Interviewer: The target is a thioredoxin family protein from Listeria: MEIWQKTQFEQQLAERRDFILYFYTPTCGVCQLAGQLIEFVEAAQPERHFAKADLNFFPDVAEQHHIRSVPALLKYQNGQLQKISYELNNVTSIFEFVTAD

The starting minibinder is: MSRLEEKRKEHLELAAEFLRFVVRNKDKMSAKQERLDDRIQDLMVEAAQGDNERALREAERFIDEHKDELTEAQLKFLRKFIRILEELLEALD

Structure prediction before any mutation:
Amino acid sequence: MEIWQKTQFEQQLAERRDFILYFYTPTCGVCQLAGQLIEFVEAAQPERHFAKADLNFFPDVAEQHHIRSVPALLKYQNGQLQKISYELNNVTSIFEFVTAD
Amino acid sequence: MSRLEEKRKEHLELAAEFLRFVVRNKDKMSAKQERLDDRIQDLMVEAAQGDNERALREAERFIDEHKDELTEAQLKFLRKFIRILEELLEALD
Repeated sequence: MEIWQKTQFEQQLAERRDFILYFYTPTCGVCQLAGQLIEFVEAAQPERHFAKADLNFFPDVAEQHHIRSVPALLKYQNGQLQKISYELNNVTSIFEFVTAD
Repeated sequence: MSRLEEKRKEHLELAAEFLRFVVRNKDKMSAKQERLDDRIQDLMVEAAQGDNERALREAERFIDEHKDELTEAQLKFLRKFIRILEELLEALD
């Protein structure tokens, strides 16, 4: 899963891209498990663009989208946030979140 | 790509294949079969977190305990998983 800095995220928004963005922080104990489950979903959905980012470097995004906690999984379509999931402890549920278009 | 990296990639690809299989077949499964699939997924997650030897032992025990309940498809996934884990452990030596 590709790691984004703010500039890659801003470019994806400007290009109106479709992507799945996983926010974590290094101090989040459950984020390692959530990240692993999302990697399984990424491998199962190779046509979709997945990325992860440390939310500590995205304070404006956290405020704008009211991101309350990590781990958080965000689905973007055409450069616009469609939905957020905080329930990232089941690989099948994550797959269903990602693939529900 | 190193042998270890290659085997970890094979594990990820197998886990992805199994996830697609589970989702594709979800409406056709009994509650017991769903629980068996959940346990297989847990084994794959455990191995991905770096506990390959324990995951191998648990997978072998799981097959032995449930051989009359596991479908041929589930057994095929588990045997591939065990082979990958054996090769991962060999690559770590």

Designer: Every structure and binding outcome here is a prediction, with no measured affinity behind it.

Interviewer: What happens with A16->M in the binder's first helix?

Designer: It is predicted to diminish binding sharply. Binder A16 rests against target A43 and A44, and with methionine the complex cannot be modelled reliably. The helices probably sit too close there for a long side chain.

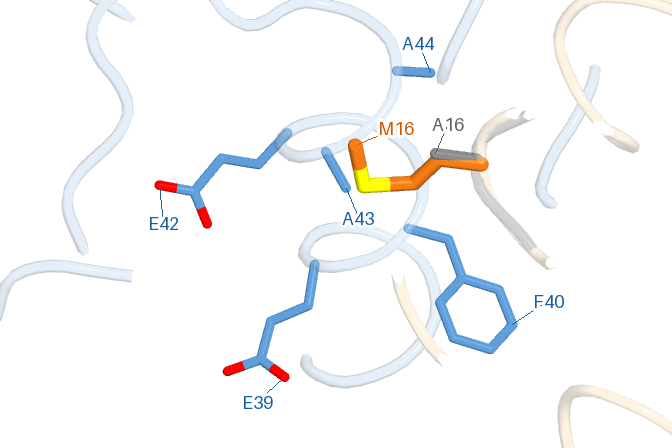
A16->M overlaid on the parent pose near target F40, A43 and A44, with the old side chain gray, the new one orange and target residues blue. Only one of the repeated predictions is pictured each time, with dashes for its possible hydrogen bonds; the text follows the consensus of the predictions, so the two can differ.

Interviewer: And D93->N?

Designer: Predicted binding is essentially unchanged, so D93 stays. Neither residue makes a lasting target contact from this loop position at the binder's end.

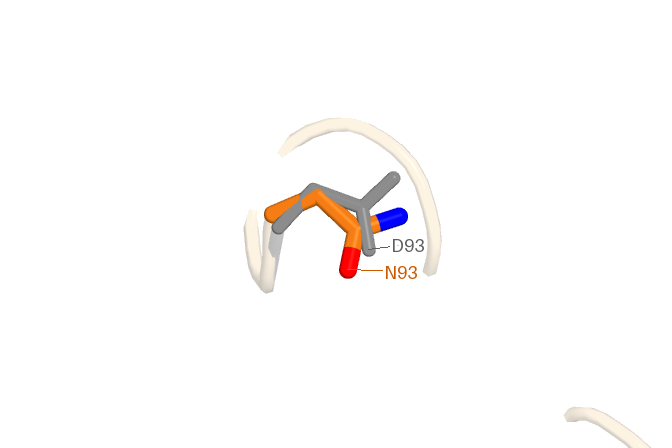
D93->N, with no target residue close enough to draw.

Interviewer: What about V45->A + A48->G in the second helix?

Designer: The modelled interface improves, and this variant becomes the parent sequence. Binder A45 keeps valine's contacts with target L37 and F40, while G48 only grazes target Q36, where alanine met both Q36 and F40. Binder L12 now reaches target E39, binder M44 meets target F40, and binder D38 hydrogen-bonds to target N90, although binder R20 loses its hydrogen bond to the target A44 backbone. Smaller side chains may let the helix settle closer, but neither mutation can be credited alone.

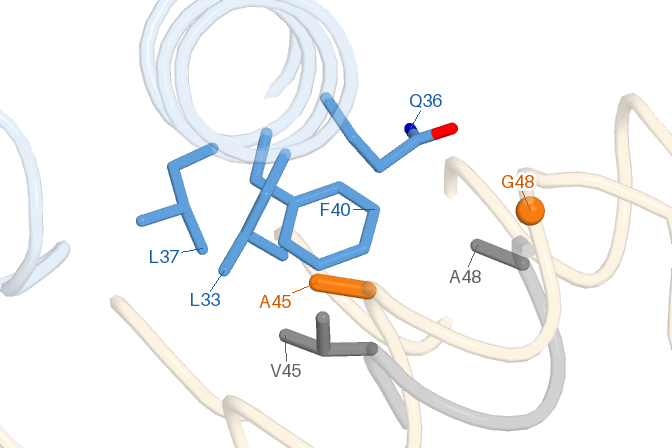
V45->A + A48->G beside target L33, Q36, L37 and F40.

Interviewer: How does F21->Y fare?

Designer: The calculation has no real preference, and F21 is retained. Neither ring engages the target steadily from this first-helix position.

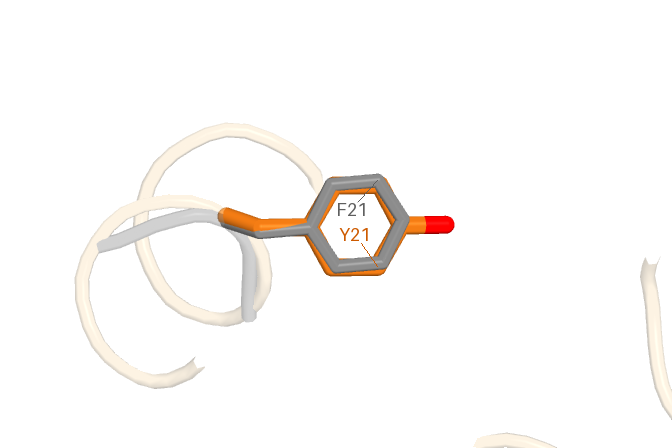
F21->Y, with no target residue near enough to show.

Interviewer: What does L19->H do?

Designer: It brings a large predicted loss. Binder L19, on the first helix, nestles among target V41, A44, V91 and F95, whereas the variant has no dependable bound arrangement. A polar ring probably suits that hydrophobic patch poorly in both chemistry and shape.

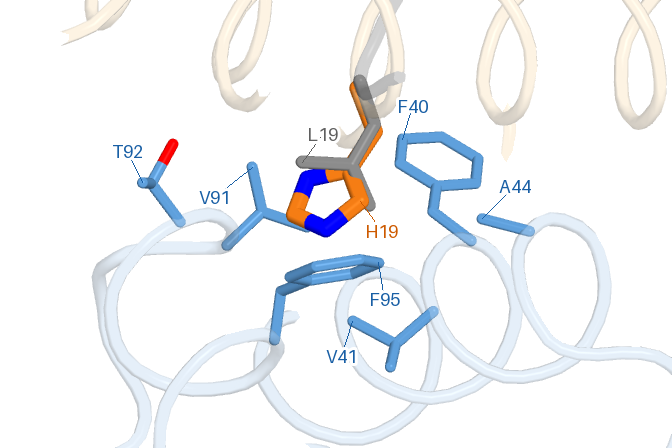
L19->H overlaid on the parent pose among target V41, A44, V91 and F95.

Interviewer: And A16->L + V23->S?

Designer: The pair is strongly disfavored by the calculation. In the parent sequence, binder A16 touches target A43 and A44, and binder V23 leans on target F95; the variant cannot be placed with confidence. Leucine may crowd position 16, as methionine seemed to, and serine gives up nonpolar surface, but their effects cannot be separated.

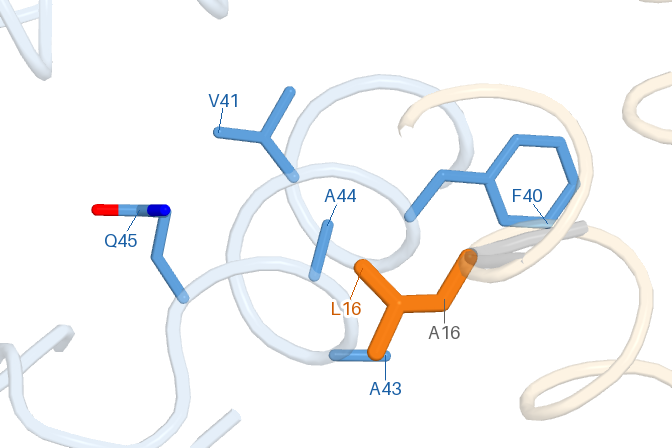
A16->L overlaid on the parent pose near target F40, A43 and A44.

Interviewer: What comes of Q41->Y in the second helix?

Designer: This variant is expected to be a weaker binder and is set aside. Tyrosine contacts target V91, as glutamine does, and binder H11 gains a contact with target F40. Those contacts don't explain the loss.

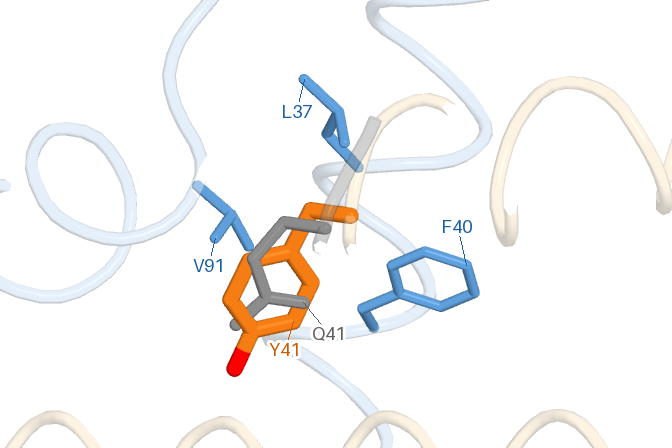
Q41->Y beside target L37, F40 and V91.

Interviewer: How about M44->P + A45->R?

Designer: The modelled interface deteriorates severely. Binder M44 lies against target F40, and binder A45 against target L37 and F40, but no credible complex emerges once both are replaced. Proline could disrupt the second helix, and arginine could force bulk and charge into a tight nonpolar spot. Either might be responsible.

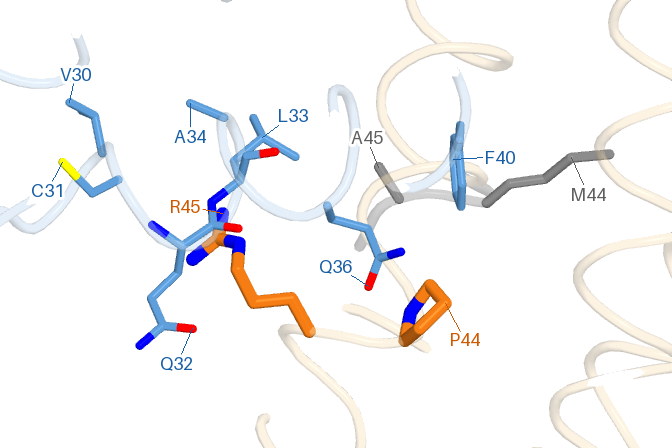
M44->P + A45->R overlaid on the parent pose near target L33, Q36 and F40.

Interviewer: What is the result of V23->I + D42->N?

Designer: Predicted binding holds level, so the parent sequence stands. Binder I23 keeps valine's contact with target F95, and binder N42 brushes target L37 and N89, where aspartate had no steady partner. Binder H11 also meets target F40, and binder Q49 hydrogen-bonds to the target Q32 backbone. Added contacts need not amount to a predicted gain.

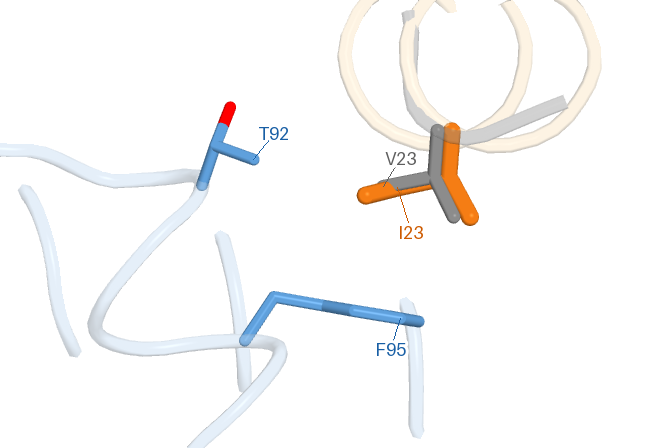
V23->I beside target T92 and F95.

Interviewer: And A45->G?

Designer: That is a predicted loss, and alanine stays. Binder A45 sits firmly against target L37 and F40, while glycine only skims these and target L33 and Q36. A new hydrogen bond from binder Q49 to the target Q32 backbone does not compensate. Alanine's methyl group probably fills useful space, and glycine may also loosen the helix.

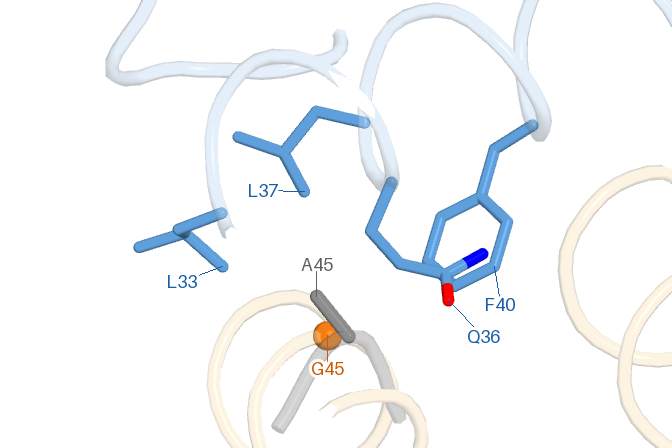
A45->G beside target L33, Q36, L37 and F40.

Interviewer: Where does D38->N + Q41->H land?

Designer: About even with the parent sequence in the calculation, so neither mutation is kept. Binder N38 trades aspartate's hydrogen bond to target N90 for glancing contact with target N90 and T92. Binder H41 touches target F40 as well as V91. These changes could offset each other, or both could matter little.

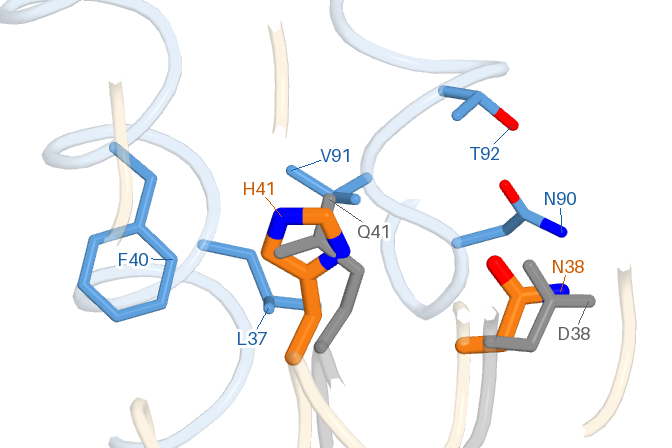
D38->N + Q41->H near target F40, N90, V91 and T92.

Interviewer: What about Q41->F?

Designer: It is predicted to boost binding and joins the parent sequence. Like glutamine, phenylalanine contacts target V91. Binder H11 gains target F40 and binder L19 gains target T92, while binder L12 loses target A43. A fully nonpolar ring plausibly suits this hydrophobic surface. Since tyrosine is disfavored here, its extra hydroxyl may be hard to accommodate, though the contacts don't show why.

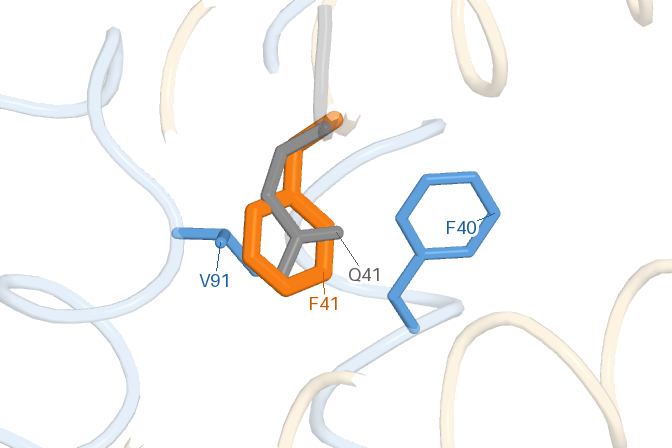
Q41->F beside target F40 and V91.

Interviewer: What happens with R8->K?

Designer: There is no appreciable predicted change, and R8 remains. Neither positively charged side chain holds a target contact from this first-helix site. Binder L19 loses its contact with target T92 at no evident cost.

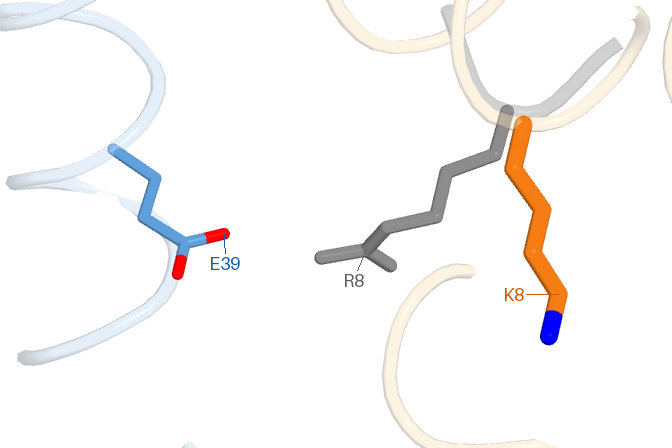
R8->K near target E39.

Interviewer: And H11->N?

Designer: The calculation treats it as neutral, so H11 stays. Asparagine gives up histidine's contact with target F40, binder L12 regains target A43, and binder L19 lets go of target T92. The histidine contact therefore looks dispensable.

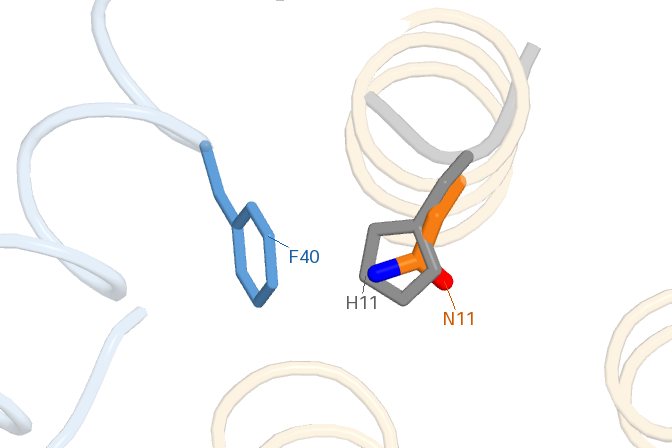
H11->N near target F40.

Interviewer: How does A15->M + L19->F fare?

Designer: A far weaker binder is expected. Binder A15 faces target F40, and binder L19 fits among target V41, A44, V91, T92 and F95. With both enlarged, no trustworthy binding mode is found. Both replacements are hydrophobic, which suggests a problem of size or shape, though neither can be blamed individually.

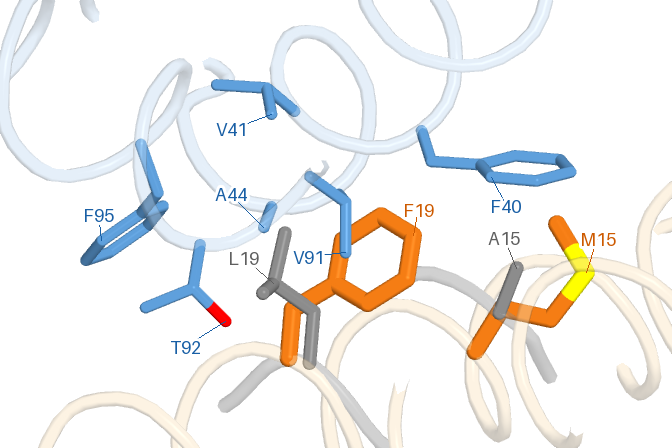
A15->M + L19->F near target F40, V41, A44, V91 and F95.

Interviewer: What does R20->I do?

Designer: It leaves predicted binding much the same and is not adopted. Binder R20 only grazes target A43 and A44, and isoleucine's firmer contact with target A44 brings no clear benefit.

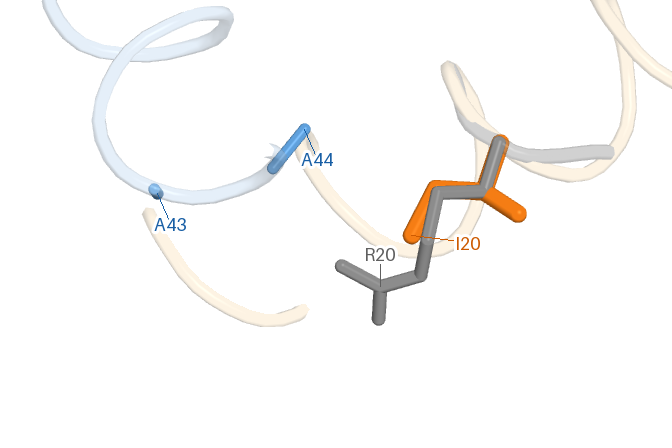
R20->I beside target A43 and A44.

Interviewer: Which design comes out best overall?

Designer: The one carrying Q41->F + V45->A + A48->G, a large predicted gain over the start, with a confidently modelled interface: MSRLEEKRKEHLELAAEFLRFVVRNKDKMSAKQERLDDRIFDLMAEAGQGDNERALREAERFIDEHKDELTEAQLKFLRKFIRILEELLEALD

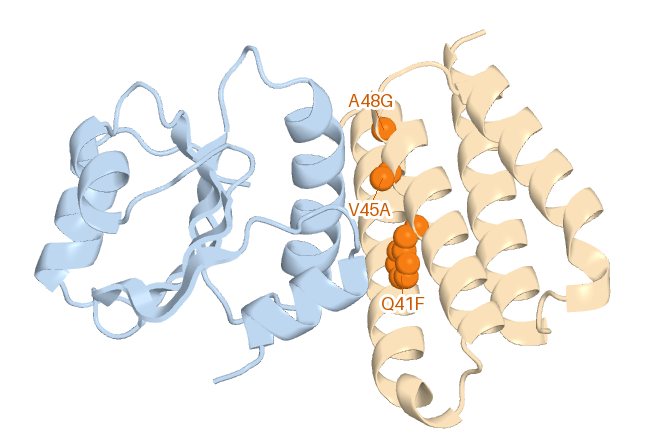
The whole final complex, with the target pale blue, the binder pale orange and the side chains that differ from the start as orange spheres.

Interviewer: So what does this target want from a binder?

Designer: The predictions favor two helices fitted closely over the hydrophobic surface around target L37, F40, A44, V91 and F95. On the binder's first helix, they favor leucine at 19, small alanines at 15 and 16, and a nonpolar side chain such as valine at 23, although the evidence for 15 and 23 comes from paired mutations. On the second, they favor phenylalanine at 41 and alanine at 45, accompanied by glycine at 48.

Binder L12 and M44 help surround target F40. The model also has a salt bridge from binder K26 to target E96 and a hydrogen bond from binder D38 to target N90, though no variant isolates their value.

The calculation disfavors bulk at binder position 16, histidine at 19, tyrosine at 41 and glycine at 45. It also argues against enlarging 15 and 19 together, or pairing proline at 44 with arginine at 45. The mutations at 8, 11, 20, 21 and 93 make little predicted difference.